# Fitting an antibody to a charged site on an ArsR-type protein

How can a binder satisfy a surface where opposite charges sit beside hydrophobic side chains? That is the problem posed by this HTH arsR-type domain-containing protein from Rhodospirillales. Its site mixes arginine-rich helices, a loop carrying both charges, and strands bearing acidic and basic groups.

Target sequence: MTEEGTRALSRRTIPRPDAADAELARLARALAHPARVRVLRLLARRDGCIGCDIVADLALAQSTVSEHLRILKAAGLIEGEVDGPRVCYRLRREGLARLKALAAAL

Starting antibody Fv: VH: QVQLVQSGAEVKKPGASVKVSCKASGYTFTSLAMNWVRQAPGQGLEWMGWISLSDGDTNYAQKVQGRVTMTADTSTSTAYMDLRSLRSDDTAVYYCARRDWSKSYSYYGALDVWGQGTTVTVSS VL: DIVMTQTPLSLSVTPGQPASISCKSSQSLVFEFGIIDLYWYLQKPGQPPQLLIYEASKRASGVPDRFSGSGSGTDFTLKISRVEAEDVGIYYCMQHLERSRTFGQGTKVEIK

The two are predicted to dock like this:
């Protein structure tokens, strides 16, 4: 629940740098699947890290949960942790805040 | 074999601070969150907040926001709760509690491993 | 904050008789995928709380089947079909919907 991430200034339609456009495109592409939106919601609602097998067991309609997790992680929307044979994930709130800020500036 | 062992009882004066420790044993200190819950004499349970042990993220109950700091030392598998500007109504037993690993998503919301409690008495 | 209200606050029960405890939340505890973020704890005298029920109705490991939970939305019930001496203590409901937790006030169960 970080309220502070990237805060939009009081500028209106200011030309954005090519880097900001590319960043928004990468983040948006990571969300271009309903299963990944649902994964983000699951991770947002718990304290601490959620095991990948637990995420897979909840109602995801499609079979490739590990690929969805990889895409979200590569985009910086989640982060993972390996502890021996276990892997768990949590929402990276800075990444989500960044996506919201970039989308709001459109 | 999972245990949470807390530091001993404390007696403090109003305006002082107290730091309670909670050492985990019997499992690898991981990315699990540690929660703190207190109970004033004759009263119910009051959640105070949690700390994520891997990245230090915290979420505090509004009633203690601004007076509490939760920290962790992963090298010693120990979580800490520091409560400042103590008042007499902070007299309570303070518990650390966490969830176990490898249960269902709904189970991850539960607190099923608890420390023994630390009595903190705040009196003039 | 989600407010959790328990009734009654105290019960005195003859051994072998049933007990029923109500817990009401100030908002729905149903999360996505039908998950219910409602939990029950028992605190026996002189002990830390112990988990009895998670997801409103599922018994934690080692909890006898005389304990049952039910409910959805905002109204939840814990039942003990036959109260035994070891069931004495204070029962709490707890919610964990939005990364925070709140407990009900507690229901003290005593044996007559």
């Amino acid at each position: 629940m970080t309220e502070e991430g990237t805060r939009a200034l009081s500028r209106r339609t200011i030309p954005r740098p090519d880097a900001a456009d590319a960043e928004l495109a990468r983040l948006a592409r990571a969300l271009a699947h309903p299963a990944r939106v649902r994964v983000l919601r699951l991770l947002a609602r718990r304290d601490g890290c959620i095991g990948c097998d637990i995420v897979a067991d909840l109602a995801l309609a499609q079979s490739t949960v590990s690929e969805h997790l990889r895409i979200l992680k590569a985009a910086g929307l989640i982060e993972g942790e390996v502890d021996g044979p276990r892997v768990c994930y949590r929402l990276r709130r800075e990444g989500l805040a960044r996506l919201k800020a970039l989308a709001a500036a459109l | 074999q999972v245990q949470l062992v807390q530091s001993g009882a404390e007696v403090k004066k109003p305006g002082a601070s107290v730091k309670v420790s909670c050492k985990a044993s019997g499992y690898t200190f991981t990315s699990l969150a540690m929660n703190w819950v207190r109970q004033a004499p004759g009263q119910g349970l009051e959640w105070m907040g949690w700390i994520s042990l891997s990245d230090g993220d915290t979420n505090y109950a509004q009633k203690v926001q601004g007076r509490v700091t939760m920290t962790a030392d992963t090298s010693t598998s120990t979580a800490y709760m520091d409560l400042r500007s103590l008042r007499s109504d902070d007299t309570a037993v303070y518990y650390c509690a966490r969830r176990d690993w490898s249960k269902s998503y709904s189970y991850y919301g539960a607190l099923d491993v608890w420390g023994q409690g630390t009595t903190v008495t705040v009196s003039s | 904050d989600i407010v959790m209200t328990q009734t009654p606050l105290s019960l005195s029960v003859t051994p072998g008789q049933p007990a029923s405890i109500s817990c009401k939340s100030s908002q729905s505890l149903v999360f996505e995928f039908g998950i219910i973020d409602l939990y029950w704890y028992l605190q026996k005298p002189g002990q830390p709380p112990q988990l009895l029920i998670y997801e409103a109705s599922k018994r934690a490991s080692g909890v006898p089947d005389r304990f049952s939970g039910s409910g959805s939305g905002t109204d939840f019930t814990l039942k003990i079909s036959r109260v035994e001496a070891e069931d004495v203590g204070i029962y709490y409901c707890m919610q964990h919907l939005e990364r925070s937790r709140t407990f009900g006030q507690g229901t003290k169960v005593e044996i007559k």

Numbering is sequential along each chain. Nothing here is measured in a lab: structures and outcomes alike are computed predictions. Each variant is built on the running best and compared with it.

## Heavy-chain S52I and S54G

In CDR-H2, Ser52 grazes target Arg90 and Ser54 hydrogen-bonds to it. For this double variant, the interface with the target is predicted to bind better, and it becomes the running best.

Ile52 packs against target Asp47, while Gly54 makes no lasting contact. Heavy-chain Phe29 and Thr30 now reach target Glu81, and Phe29 also meets Cys88. Closer seating of CDR-H1 may outweigh the lost hydrogen bond, though neither substitution can be credited alone.

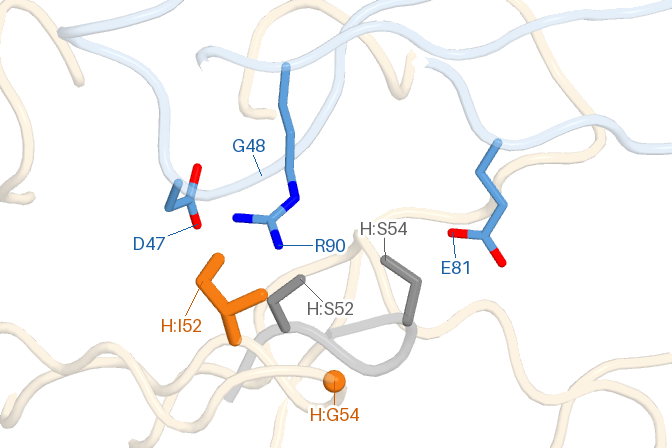
Heavy-chain S52I and S54G near target Asp47, Glu81 and Arg90, with old side chains gray, new ones orange and target residues blue. These views use one predicted model apiece and draw its polar contacts as dashes; the text follows the consensus of the predictions, so the two can differ.

## Heavy-chain S31P

Ser31 in CDR-H1 packs against target Cys49 and hydrogen-bonds to its backbone and to Glu81. For this binder, S31P is predicted to hinder binding, so serine stays.

Pro31 keeps the Cys49 contacts but only packs against Glu81, and heavy-chain Thr30 loses its backbone bond to that glutamate. Proline has neither a hydroxyl nor an amide hydrogen, which probably leaves the carboxylate short of donors.

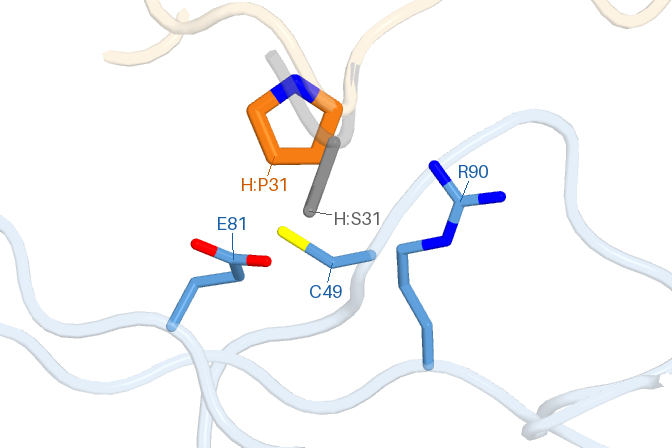
Heavy-chain S31P with target Cys49, Glu81 and Arg90.

## Heavy-chain Y108V

Tyr108 in CDR-H3 rests against target Ile54. Variant Y108V behaves in the model as a binder equivalent to the running best and is not kept.

Val108 only brushes target Arg46. Losing the ring at no apparent cost suggests that its packing contributes little.

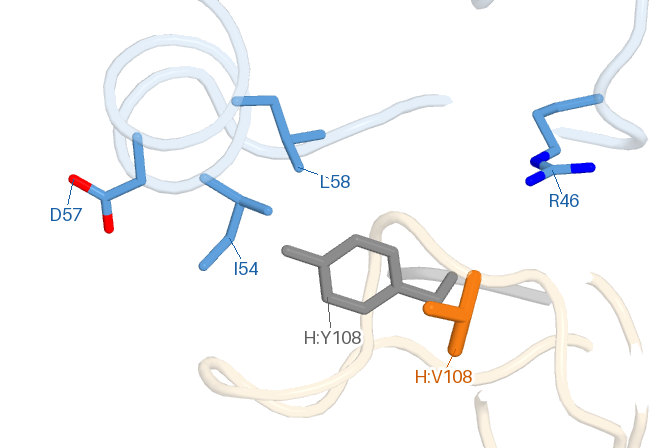
Heavy-chain Y108V with target Arg46, Ile54, Asp57 and Leu58.

## Heavy-chain Y108M and light-chain F33Y

Tyr108 again starts against target Ile54, while Phe33 in CDR-L1 covers target Arg38, Val39, Leu42 and Leu58. This form is predicted to perform on a par with the running best, which stands.

Met108 packs on target Ile50 and Ile54, but Tyr33 retains only Arg38, and light-chain Glu32 loses its salt bridge to that arginine. Gains and losses may cancel, or these contacts may matter little.

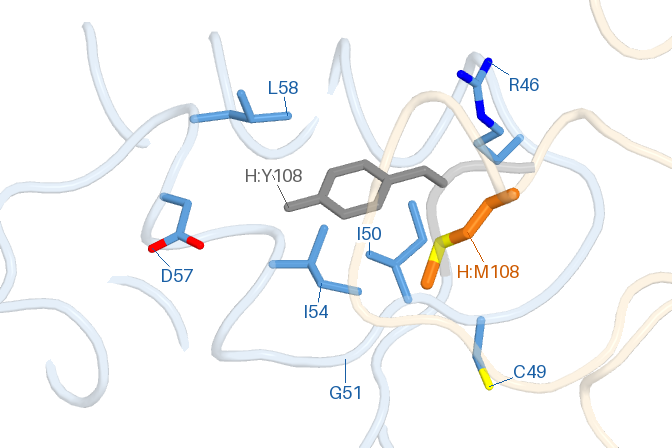
Heavy-chain Y108M with target Ile50, Ile54 and Leu58.

## Heavy-chain D57E

Asp57 in CDR-H2 forms a salt bridge with target Arg93. Under D57E, the interface is expected to become stronger, and the substitution is carried forward.

Glu57 pairs with both Arg90 and Arg93 of the target. The charge is unchanged, so the likely benefit is reach: one extra methylene lets the carboxylate serve two arginines.

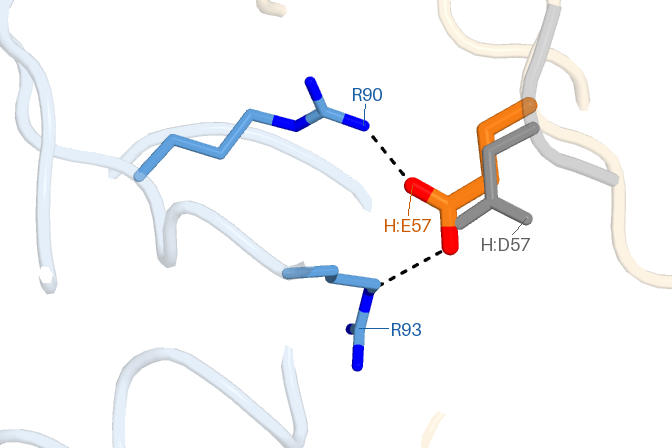
Heavy-chain D57E with target Arg90 and Arg93.

## Light-chain F33L and R99H

Phe33 lies across target Arg38, Leu42, Leu58 and Ala59. Arg99 in CDR-L3 packs against target Arg45, close to the like charge of Arg93. Under this variant, interaction with the target is predicted to be disfavoured, so both are dropped.

His99 keeps the Arg45 contact and removes the charge opposition, but Leu33 reaches only Leu58. Light-chain Glu32 also loses its bridge to target Arg38. Reduced coverage could be responsible, but F33Y shed similar contacts without a net penalty, so the cause is uncertain.

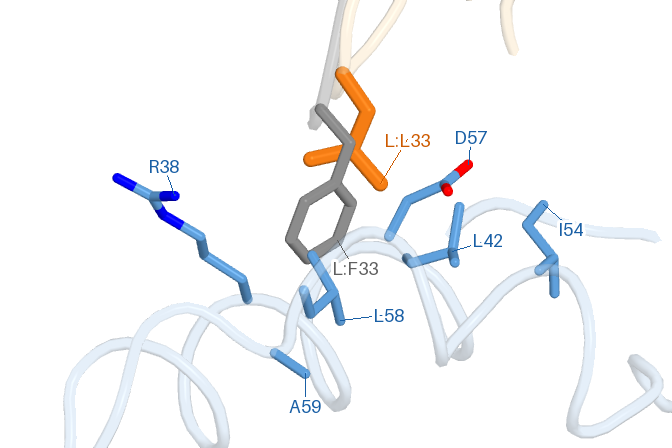
Light-chain F33L with target Arg38, Leu42, Leu58 and Ala59.

## Heavy-chain L32I

Leu32 in CDR-H1 packs against target Cys49. For the L32I variant, the modelled interface binds no differently, and leucine remains.

Ile32 scarcely meets Cys49, while heavy-chain Ile52 gains contact with target Gly48. The exact branching of this side chain appears unimportant.

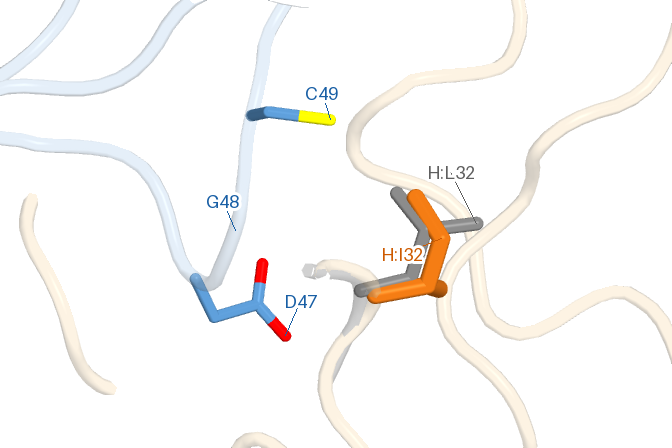
Heavy-chain L32I with target Asp47, Gly48 and Cys49.

## Heavy-chain F29L and A33S

In CDR-H1, Phe29 contacts target Cys49, Glu81, Asp83 and Cys88. Ala33 packs against target Asp47 and shares a backbone hydrogen bond with it. For this binder, the pair is predicted to help binding, giving a new running best.

Leu29 keeps just Glu81 and Cys88. Ser33 hydrogen-bonds to both the side chain and backbone of Asp47, while heavy-chain Asn35 gives up its own bond to that aspartate. A small hydroxyl plausibly suits the carboxylate, but this comparison cannot separate the two substitutions.

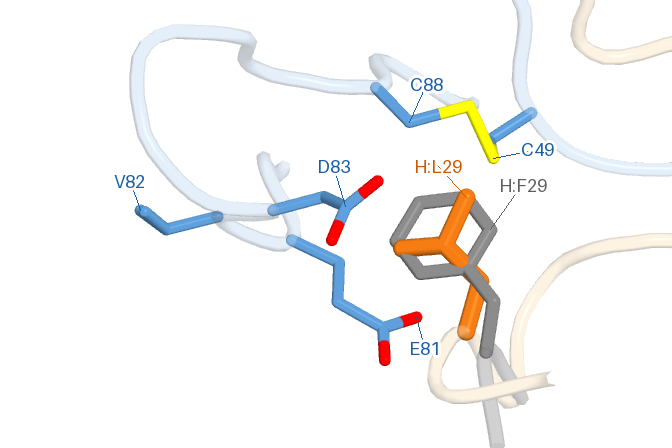
Heavy-chain F29L with target Cys49, Glu81, Asp83 and Cys88.

## Heavy-chain Y108D

By now, Tyr108 only skims target Asp57. Variant Y108D is computed to be equivalent to the running best and is set aside.

Asp108 lies near target Arg46 without forming a salt bridge. With valine, methionine and aspartate all tolerated, the position seems peripheral.

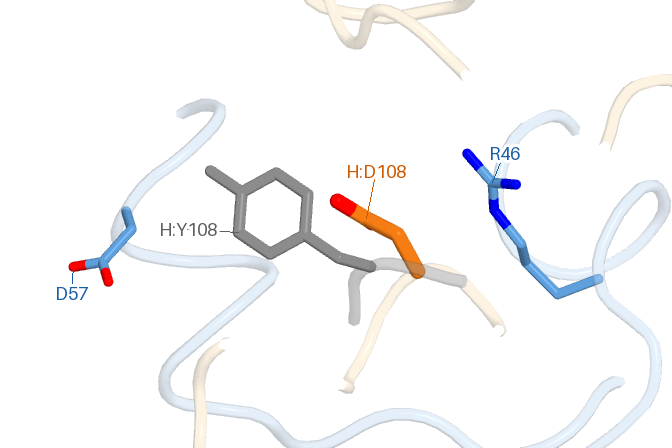
Heavy-chain Y108D with target Arg46 and Asp57.

## Light-chain D37E

Asp37 in CDR-L1 makes a salt bridge with target Arg46. The D37E form is expected to perform level with the running best, so aspartate is retained.

Glu37 makes the same bridge and nothing more. Extra length probably pays only when it brings another partner within reach, as at heavy-chain position 57.

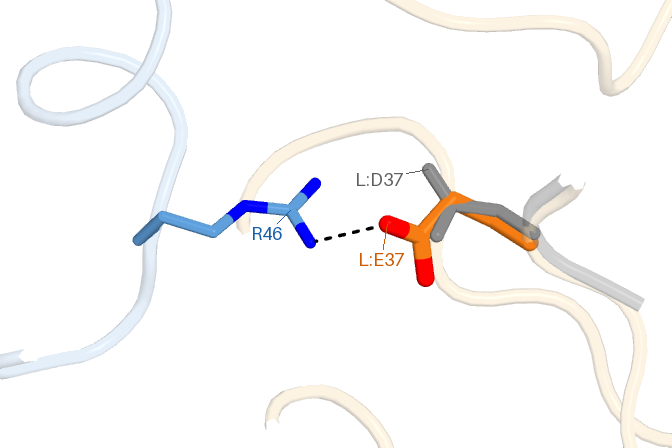
Light-chain D37E with target Arg46.

## Heavy-chain S33D and Y107Q

Ser33 hydrogen-bonds to target Asp47, and Tyr107 in CDR-H3 packs against target Ile50 and Ile54. Under these substitutions, the predicted interface becomes weaker, and neither is kept.

Asp33 sets a negative charge beside Asp47, and heavy-chain Arg99 loses its hold on that residue. Gln107 keeps Ile54 and bonds to the backbone of target Gly51, but leaves Ile50. Charge repulsion is a likely cause, though lost aromatic packing may contribute.

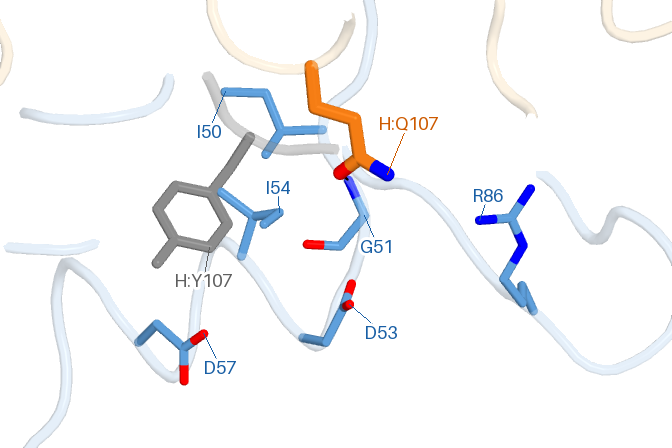
Heavy-chain Y107Q with target Ile50, Gly51 and Ile54.

## Heavy-chain I52L and R99Y

Ile52 packs against target Arg90. Arg99 in CDR-H3 lies against target Asp47 and hydrogen-bonds to the backbones of Asp47 and Cys49. Under this variant, interaction is predicted to be strongly disfavoured, and the running best stands.

Leu52 makes only glancing contacts. Tyr99 keeps the packing and the Cys49 bond but loses the bond to Asp47. Removing a positively charged, multiple hydrogen-bond donor from this loop may be costly, although I52L could share the blame.

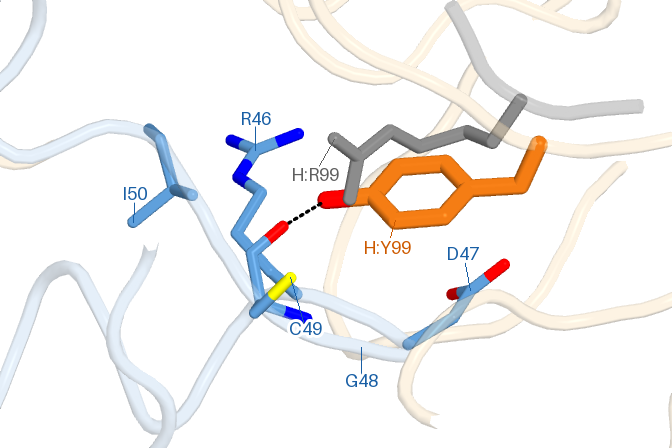
Heavy-chain R99Y with target Asp47, Gly48 and Cys49.

## Heavy-chain L32I and light-chain H96R

Leu32 rests on target Cys49. His96 in CDR-L3 hydrogen-bonds to target Arg46 and Asp47 and packs against the latter. For this variant, the interface is predicted to bind no differently, and the pair is not adopted.

Ile32 again makes only light contact. Arg96 gains a salt bridge to Asp47 but also sits against the positive Arg46, so attraction and repulsion may offset each other.

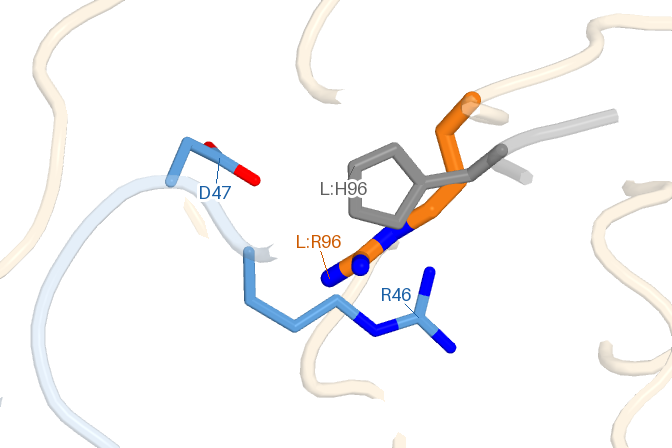
Light-chain H96R with target Arg46 and Asp47.

## Heavy-chain L29F

Leu29 packs against target Glu81 and Cys88, and this substitution restores the starting residue. For this binder, L29F is predicted to hinder binding, so leucine stays.

Phe29 finds no stable contact here. Heavy-chain Leu32 also loses target Cys49, and heavy-chain Glu57 loses target Arg90. This isolated reversal suggests that leucine contributed to the earlier gain, perhaps by letting CDR-H1 settle more readily alongside Ser33.

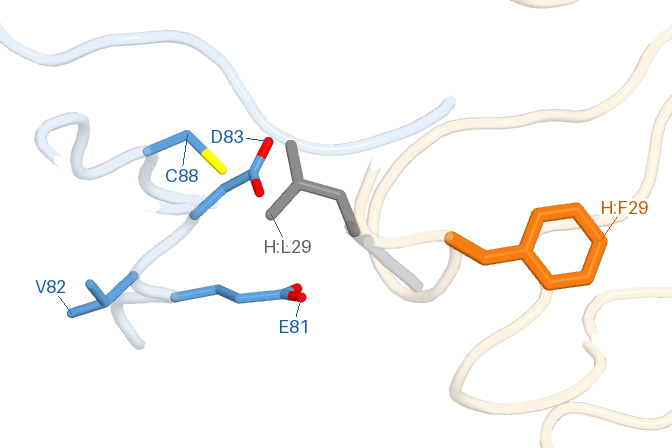
Heavy-chain L29F with target Glu81, Val82, Asp83 and Cys88.

## Light-chain I35K

Ile35 in CDR-L1 is in marginal contact with target Leu42 and Arg46. Variant I35K behaves in the model much like the running best and is not retained.

Lys35 forms a salt bridge with target Asp57, while heavy-chain Trp101 loses a backbone bond to target Arg86. The new ion pair may do little more than repay the cost of displacing water.

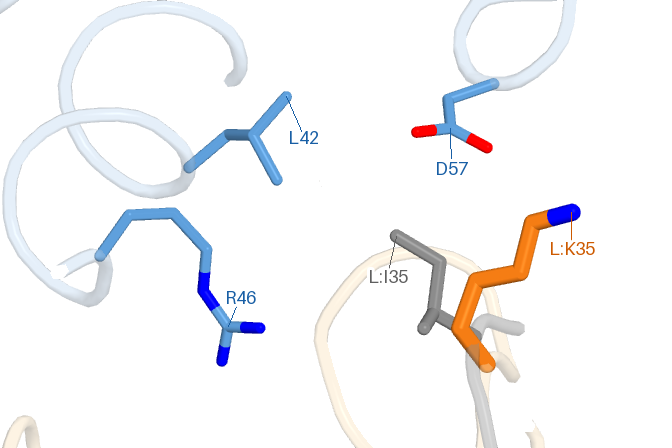
Light-chain I35K with target Leu42, Arg46 and Asp57.

## Heavy-chain L29F and light-chain E32P

Leu29 contacts target Glu81 and Cys88, while Glu32 in CDR-L1 forms salt bridges with target Arg38 and Arg41. This form is predicted to perform worse than the running best and is discarded.

Pro32 forfeits both bridges and just brushes target Arg45. Phe29 now packs widely, on target Glu81, Val82, Asp83 and Cys88, so a lack of contacts cannot be its whole problem. Because L29F is unfavourable alone, the cost of E32P remains unresolved.

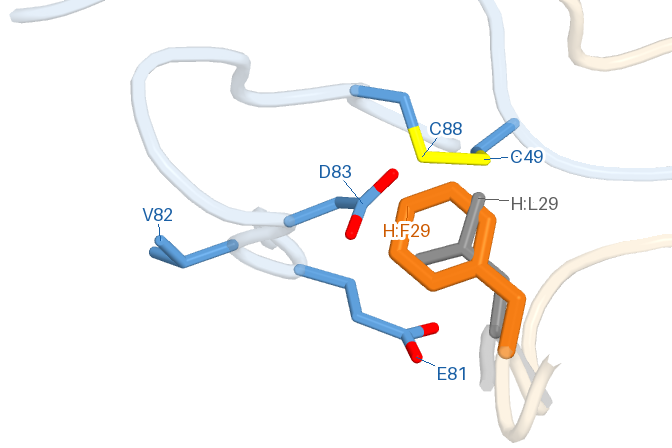
Heavy-chain L29F with target Glu81, Val82, Asp83 and Cys88.

## The resulting design

The overall best carries heavy-chain F29L, A33S, S52I, S54G and D57E, with the light chain unchanged. It is predicted to bind far better than the start, with moderate confidence in the modelled interface.

Final sequence: VH: QVQLVQSGAEVKKPGASVKVSCKASGYTLTSLSMNWVRQAPGQGLEWMGWIILGDGETNYAQKVQGRVTMTADTSTSTAYMDLRSLRSDDTAVYYCARRDWSKSYSYYGALDVWGQGTTVTVSS VL: DIVMTQTPLSLSVTPGQPASISCKSSQSLVFEFGIIDLYWYLQKPGQPPQLLIYEASKRASGVPDRFSGSGSGTDFTLKISRVEAEDVGIYYCMQHLERSRTFGQGTKVEIK

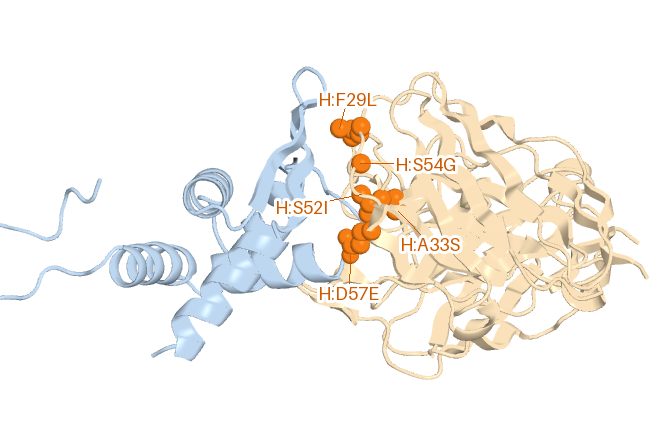
The whole final complex, with the target pale blue, the binder pale orange and side chains that differ from the start as orange spheres.

## What this target wants

The predictions favour hydrogen-bond donors around the target loop from Arg46 to Cys49. Heavy-chain Ser33 and Arg99 and light-chain His96 and Arg101 surround Asp47, while light-chain Asp37 pairs with Arg46. On the target's strands, Glu81 suits the donors of heavy-chain Thr30 and Ser31, with leucine preferred to phenylalanine at position 29.

The target's outer arginines are best met by acids of sufficient reach, most clearly heavy-chain Glu57 at Arg90 and Arg93. Light-chain Glu32 plays a similar role at Arg38 and Arg41. Light-chain Phe33 and heavy-chain Tyr107 cover the target's hydrophobic residues, although their individual worth is unsettled.

The predictions argue against proline at heavy-chain position 31 and, less cleanly, against an acid facing target Asp47 or the loss of heavy-chain Arg99. They show little return from varying heavy-chain positions 32 and 108, or from adding salt bridges at light-chain positions 35 and 96.